User: My target is a sigma-70 family RNA polymerase sigma factor from Bacillota.

Target sequence: MVVDINAVRQARLGDKDSFAKVYQQIAEDLYRVALYSLGNSHDAQDVVSETFIEAYKGIRKLRDENSFKPWIMRILSIRCKRKIGQYINGRNQLDIDDFLDLSEEGDGVEAQSTQKIALLHALETLNAQERQIVALAVVQGYTVRETAQILGAPQGTVSSKLHRTLKKLRAQLES

Starting minibinder: MTPLERVRARLEARFAVMDLVDGSDLSDEEAIERARAKYDEGMIRVPLDEAARKIREVRAARR

Computed backbone of the complex, before any changes:
């Protein structure tokens, strides 16, 4: 996730145009994290919108503009966790069309679907918590320390869950 | 590279590091150095100290 630190600084001072610039720079990254976590586009869009409303209200309280990335990701994480807790039995179904639309909106014409289908099937074996760890540590490339801070969880717990989740994904992708 | 292809490449880099942790005869320092190279191939922004900690943690658990 890339953000203009000067725009964050100006947004902290109340500049609405700078906050809009920050939104434009990071909205897609927040959406991807939410989509992997929640498994559907509608809920992901809602959570991203709620995250930006909360960020707009709270950005004046951010003490260090260099902490902006983990700060807004923590807001998103809390909103995702609340949404996941509303699902019946903690289960939610991945919307494959949402993931296919995301890849088709990438850097070029997606060739083929065999590798996409295999990855989507592997992700379907994960629960929402496992997907959330993958969204942060793999999709966004956060460290275990950063991921733990964002999730509000012990670093050892995140490290162990990431390792087990990677083993699970590997087994699915190699079969 | 599409977003999904980038995710797949990042997963493959992490799988290769797991192999270094789980089954290599390398010293901890040699495994850490190879893990750095694999993360660089996968374009993963993971600090070397995190990879080093993971390698040492898992190998210590086997002793």
């Amino acid at each position: 996730m890339v953000v203009d630190i000067n725009a964050v600084r100006q947004a902290r001072l109340g500049d609405k145009d700078s906050f809009a610039k920050v939104y434009q720079q990071i909205a897609e990254d927040l959406y991807r994290v939410a989509l992997y976590s929640l498994g559907n586009s509608h809920d992901a869009q809602d959570v991203v919108s709620e995250t930006f409303i909360e960020a707009y209200k709270g950005i004046r309280k951010l003490r260090d503009e260099n902490s902006f990335k983990p700060w807004i990701m923590r807001i998103l994480s809390i909103r995702c966790k609340r949404k996941i807790g509303q699902y019946i039995n903690g289960r939610n179904q991945l919307d494959i069309d949402d993931f296919l639309d995301l890849s088709e909106e990438g850097d070029g014409v997606e060739a083929q679907s065999t590798q996409k289908i295999a990855l989507l099937h592997a992700l379907e074996t994960l629960n929402a918590q496992e997907r959330q760890i993958v969204a942060l540590a793999v999709v966004q490339g956060y460290t275990v320390r950063e991921t733990a801070q964002i999730l509000g969880a012990p670093q050892g717990t995140v490290s162990s869950k990431l390792h087990r989740t990677l083993k699970k994904l590997r087994a699915q992708l190699e079969s | 590279m599409t977003p999904l292809e980038r995710v797949r490449a990042r997963l493959e880099a992490r799988f290769a590091v797991m192999d270094l942790v789980d089954g290599s005869d390398l010293s901890d320092e040699e495994a850490i150095e190879r893990a750095r190279a694999k993360y660089d191939e996968g374009m993963i922004r993971v600090p070397l100290d995190e990879a080093a900690r993971k390698i040492r943690e898992v190998r210590a658990a086997r002793r």

Where does the binder sit?

Model: Its first helix lies against a largely helical site, including the target's nonpolar Val138, Val139 and Leu166 and charged Arg170. Its third helix reaches target Thr143 and Val144. All structures and binding outcomes here are computed, not measured.

User: Each step mutates the current lead, the best design so far. What does F15Y/A31L do to the starting binder?

Model: It is predicted to bind more tightly and becomes the current lead. In helix 1, Phe15 rested against target Leu166, Leu169, Arg170 and Leu173. Tyr15 stays against Leu166 and Arg170 and hydrogen-bonds to their backbones, while binder Glu57 engages target Val144. Position 31, in helix 2, has no stable target contact either way, so tyrosine is the likelier contributor, though neither mutation is tested alone.

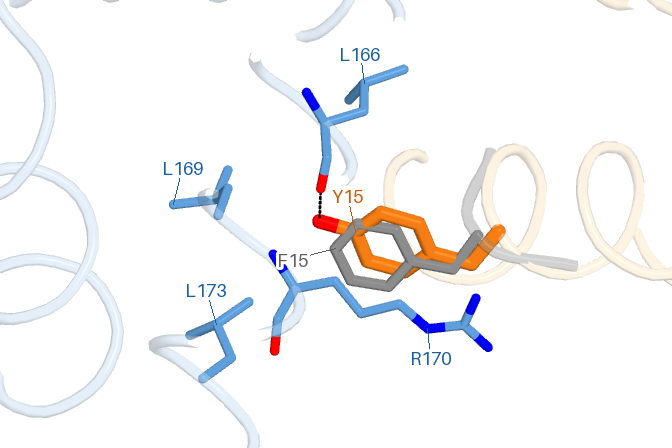
F15Y beside target Leu166, Leu169, Arg170 and Leu173, with the old side chain gray, the new one orange and target residues blue. Dashes in these pictures mark polar contacts in a single prediction; some don't hold up in repeat predictions, and the text doesn't count them.

User: What about L4E/M18L?

Model: The modelled interface deteriorates, and the variant has no reliable placement. In the lead's first helix, Leu4 touches target Gln115, Lys116 and Leu119, while Met18 meets His163, Leu166 and Lys167. Glutamate may sacrifice nonpolar packing, or branched leucine may fit less well than flexible methionine.

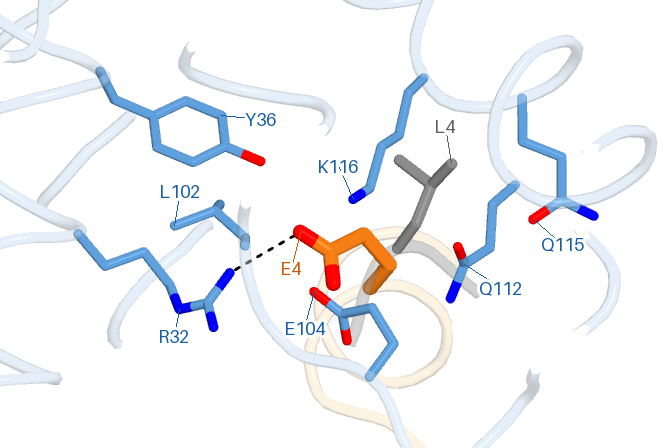
L4E with target residues including Gln112, Gln115 and Lys116.

User: And T2Y/Y15D?

Model: Predicted binding is much weaker. The binder's loop residue Thr2 only grazed the target, whereas Tyr15 lay against target Leu166 and Arg170. Trading that ring for a short acid is the likelier cause, but the variant's placement is uncertain and both mutations could matter.

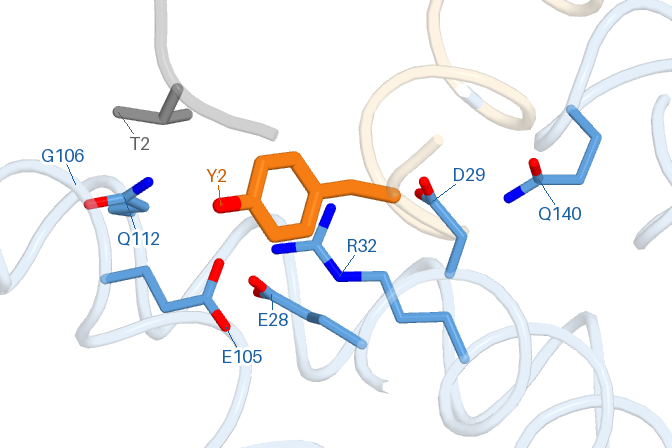
T2Y overlaid on the lead's pose, near target Glu105, Gly106 and Gln112.

User: How does R14Y fare?

Model: The modelled interface improves greatly, making this the current lead. Arg14, in helix 1, hydrogen-bonded to the backbone of target Ala137 and touched Leu166. Tyr14 gives up that bond and settles against target Leu162 and Leu166. An aromatic ring probably suits these leucines better than a charged group.

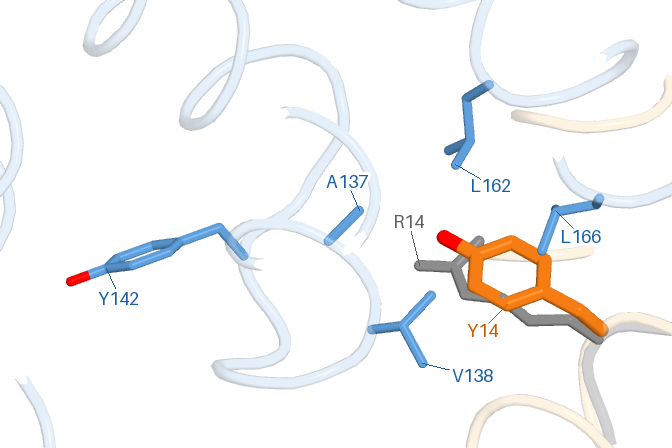
R14Y among target Ala137, Val138, Tyr142, Leu162 and Leu166.

User: What happens with P3D?

Model: It is predicted to bind more weakly. Pro3, at the start of helix 1, leaned on target Arg32. Asp3 keeps that contact, adds a salt bridge to it, touches target Leu102 and hydrogen-bonds to Tyr36. These gains do not explain the decline; perhaps proline's rigidity is useful.

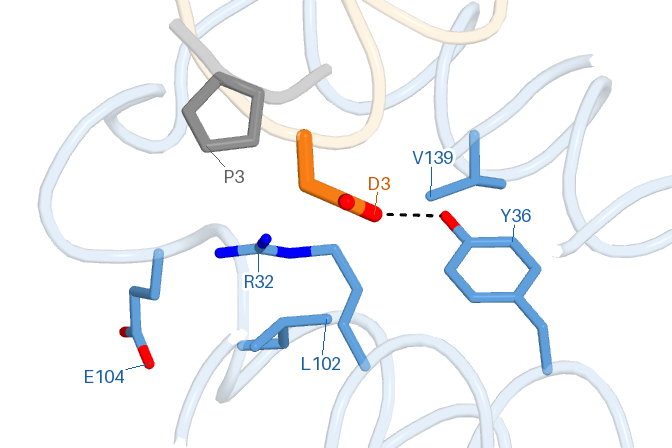
P3D near target Arg32, Tyr36 and Leu102.

User: What about Y15E/M18W?

Model: The modelled interface deteriorates sharply, leaving no dependable pose. Binder Tyr15 and Met18 together covered target His163, Leu166, Lys167 and Arg170. Glutamate removes a ring and tryptophan may crowd this helix, but their effects cannot be separated.

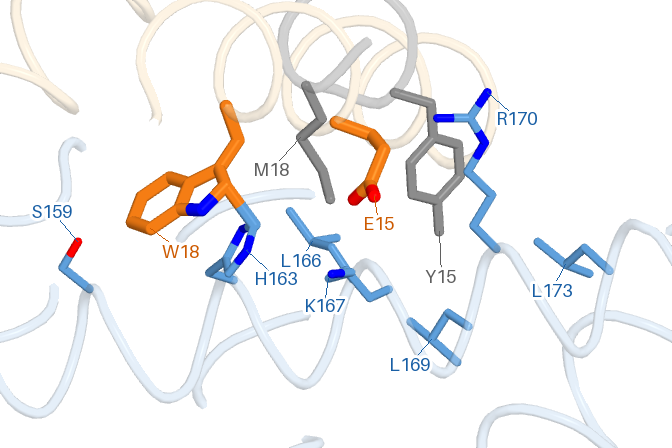
Y15E/M18W with target His163, Leu166, Lys167 and Arg170.

User: And E57A?

Model: This variant is predicted to bind far more weakly. Glu57, in helix 3, lay against target Val144 and hydrogen-bonded to its backbone. Alanine's side chain lacks both the reach and the oxygen atoms for this. The binder can no longer be placed reliably, suggesting that Glu57 anchors helix 3.

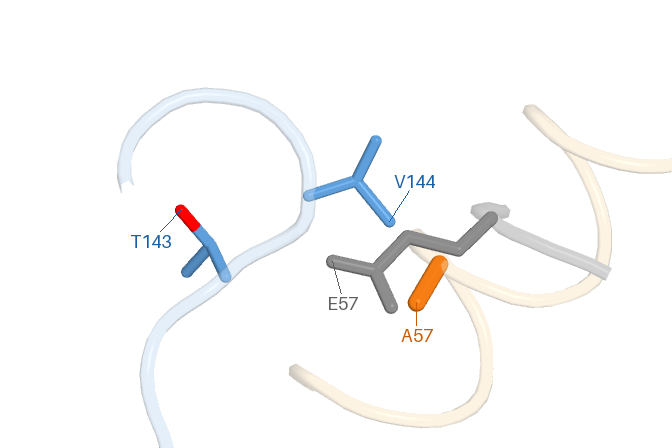
E57A beside target Thr143 and Val144.

User: What does L4P/L11F do?

Model: Predicted binding becomes much weaker, with no clear bound arrangement. Binder Leu4 touched target Lys116, and binder Leu11 met target Val138. Proline could disturb helix 1, or phenylalanine could be too bulky beside the valine.

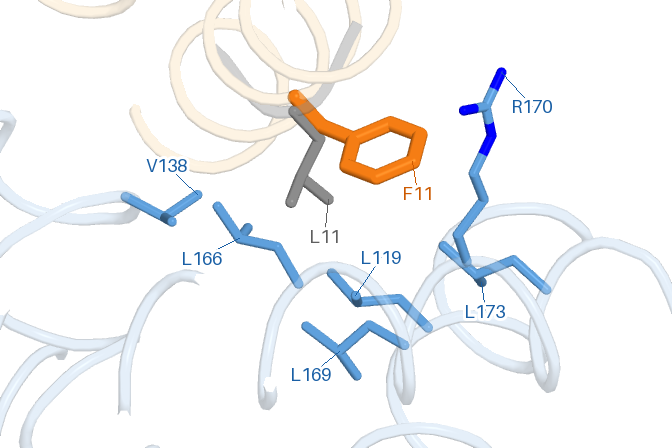
L11F superimposed on the lead's pose, with target Leu119, Val138 and Leu166.

User: How about R8I/R53K?

Model: The modelled interface deteriorates greatly. Arg8, in helix 1, brushed target Gln115, while Ile8 has no lasting contact. In helix 3, both Arg53 and Lys53 only skim target Thr143. Such small contact changes leave the large loss unexplained.

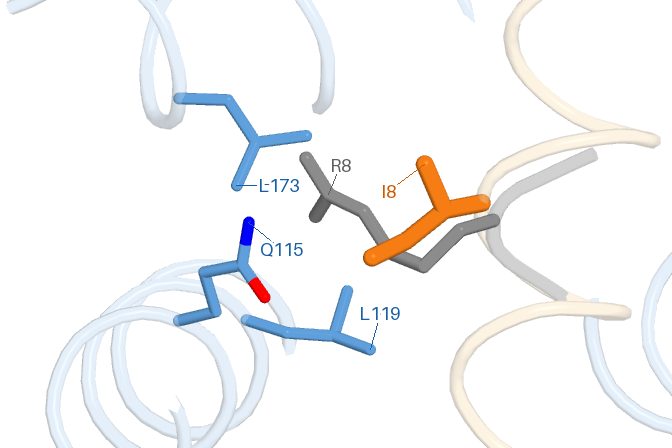
R8I with target Gln115, Leu119 and Leu173.

User: And T2S/Y14V?

Model: It is expected to bind much more weakly, and its pose is uncertain. Binder Thr2 made only glancing contact, but Tyr14 covered target Leu162 and Leu166. Valine, though nonpolar, is short and less favorable in helices, which may explain the loss. An effect of Ser2 remains possible.

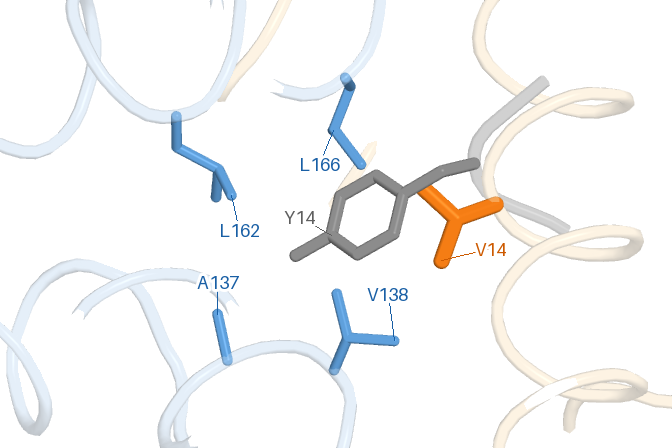
Y14V overlaid on the lead's pose, near target Ala137, Val138, Leu162 and Leu166.

User: What comes of R10L/Y14K?

Model: The modelled interface deteriorates severely, and no convincing pose emerges. Arg10, in helix 1, hydrogen-bonded to the backbones of target Val138 and Val139, which leucine's side chain cannot do. Lys14 also replaces the ring facing the target's leucines with a charge. Either change could be responsible.

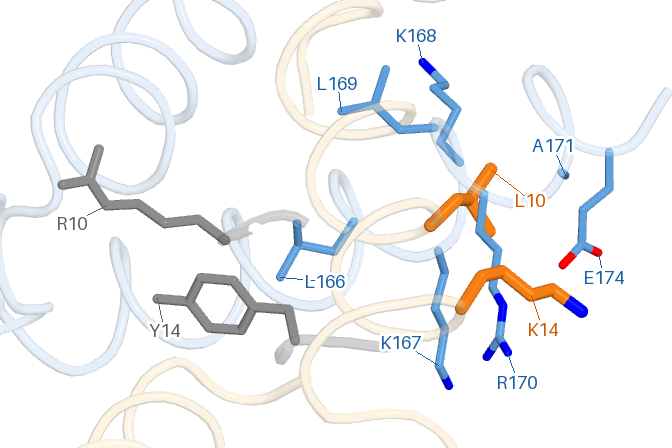
R10L/Y14K laid onto the lead's pose, with target residues including Leu166, Lys167 and Arg170.

User: What about Y15L?

Model: Binding is predicted to be far weaker, without a trustworthy pose. Leucine preserves nonpolar character but lacks the ring and hydroxyl that Tyr15 presented to target Leu166 and Arg170. Since the original phenylalanine also supported an interface, this position probably favors an aromatic ring.

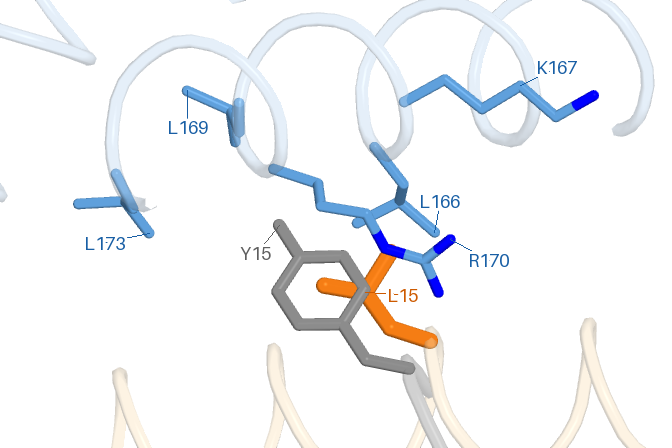
Y15L with target Leu166, Leu169, Arg170 and Leu173.

User: And M18S/E57D?

Model: The modelled interface deteriorates a great deal. Ser18 loses methionine's packing against target His163, Leu166 and Lys167. Asp57 still touches target Val144 but loses the backbone hydrogen bond. Both side chains may be too short, though this step cannot apportion the loss.

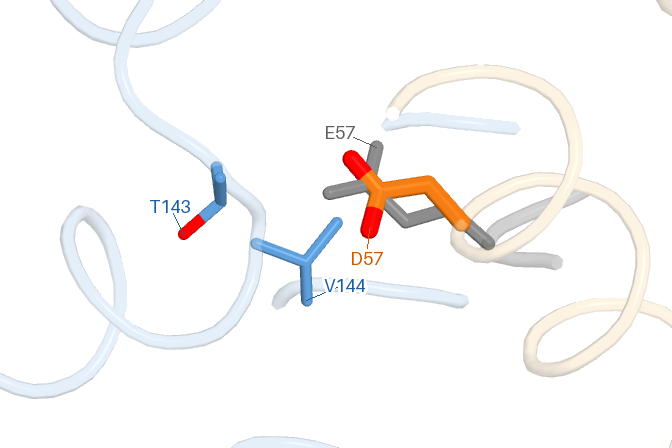
E57D beside target Thr143 and Val144.

User: How does K38L/K54M fare?

Model: It is predicted to bind more tightly and becomes the current lead. Neither position 38 in helix 2 nor position 54 in helix 3 holds a steady target contact just before or after this step. Elsewhere, binder Arg53 gains packing against target Thr143, while binder Tyr14 loses target Leu162. The contacts offer no clear explanation; the nonpolar replacements might stabilize the binder's own helices.

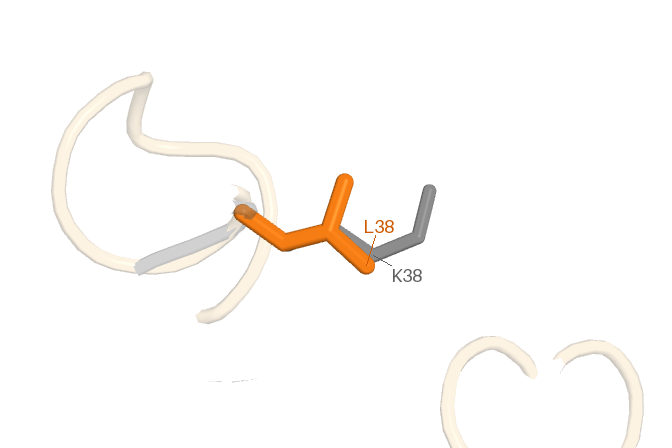
K38L, with no target residue close enough to be drawn.

User: What does R10K do?

Model: Predicted binding weakens. Lys10 retains the packing and backbone hydrogen bond at target Val138, but loses arginine's bond to Val139 and contact with Gly141. Arginine's broad guanidinium group probably bridges this stretch of backbone better than lysine's amine.

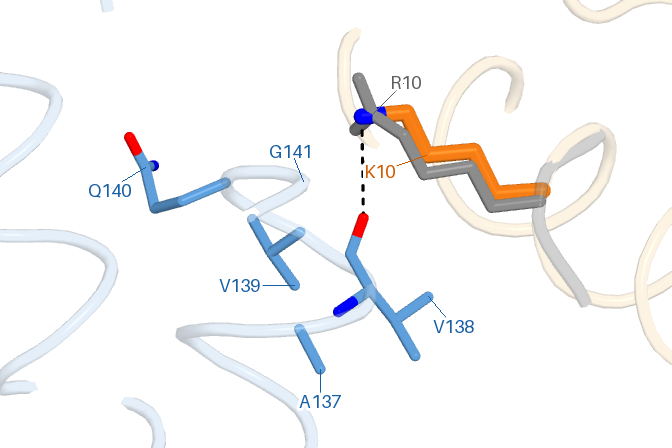
R10K near target Val138, Val139 and Gly141.

User: And P3H/A61E?

Model: The modelled interface is about as good as before, so the lead stays. Binder His3 keeps target Arg32, trades Glu104 for Leu102 and hydrogen-bonds to Tyr36. In helix 3, Glu61 keeps alanine's contact with target His163 and adds hydrogen bonds to Ser159 and the backbone of Ser160. The cost of stripping water from these polar groups may offset the new bonds.

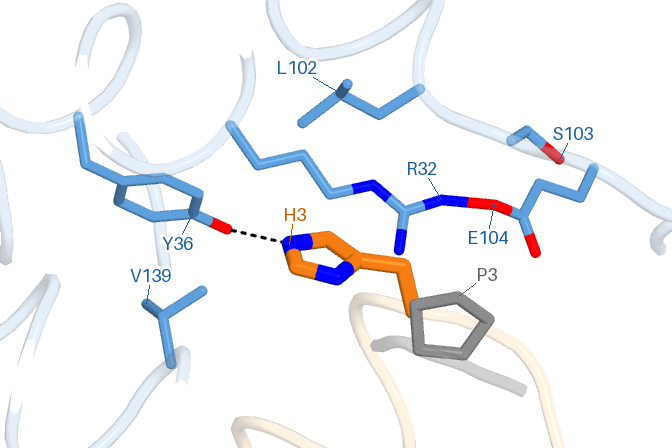
P3H near target Arg32, Tyr36, Leu102 and Glu104.

User: Which design is best overall?

Model: The one carrying R14Y/F15Y/A31L/K38L/K54M, which has a confidently modelled interface and is predicted to bind far more tightly than the start.

Final sequence: MTPLERVRARLEAYYAVMDLVDGSDLSDEELIERARALYDEGMIRVPLDEAARMIREVRAARR

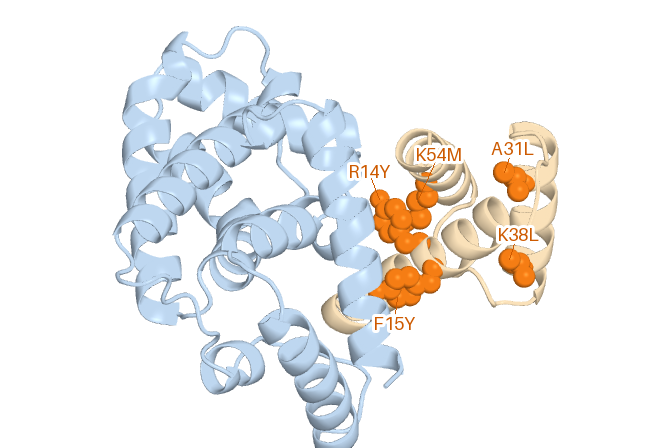
The final complex, with the target pale blue, the binder pale orange and the mutated side chains as orange spheres.

User: What does this target want from a binder?

Model: The predictions favor aromatic side chains at binder positions 14 and 15, with tyrosines lying against target Leu166 and Tyr15 also reaching Arg170. They favor long polar side chains that bond to the target's backbone: Arg10 at Val138 and Val139, and Glu57 at Val144. Single mutations support each of these positions.

Binder Leu4, Val7, Leu11 and Met18 supply surrounding packing, and Asp19 forms a salt bridge with target Arg170, though none is tested alone. Leu38 and Met54 are favored as a pair, apparently indirectly.

The predictions argue against removing either ring, shortening Arg10 or Glu57, or replacing Pro3 with aspartate. Extra polar contacts at the edge of the site do not by themselves bring tighter predicted binding.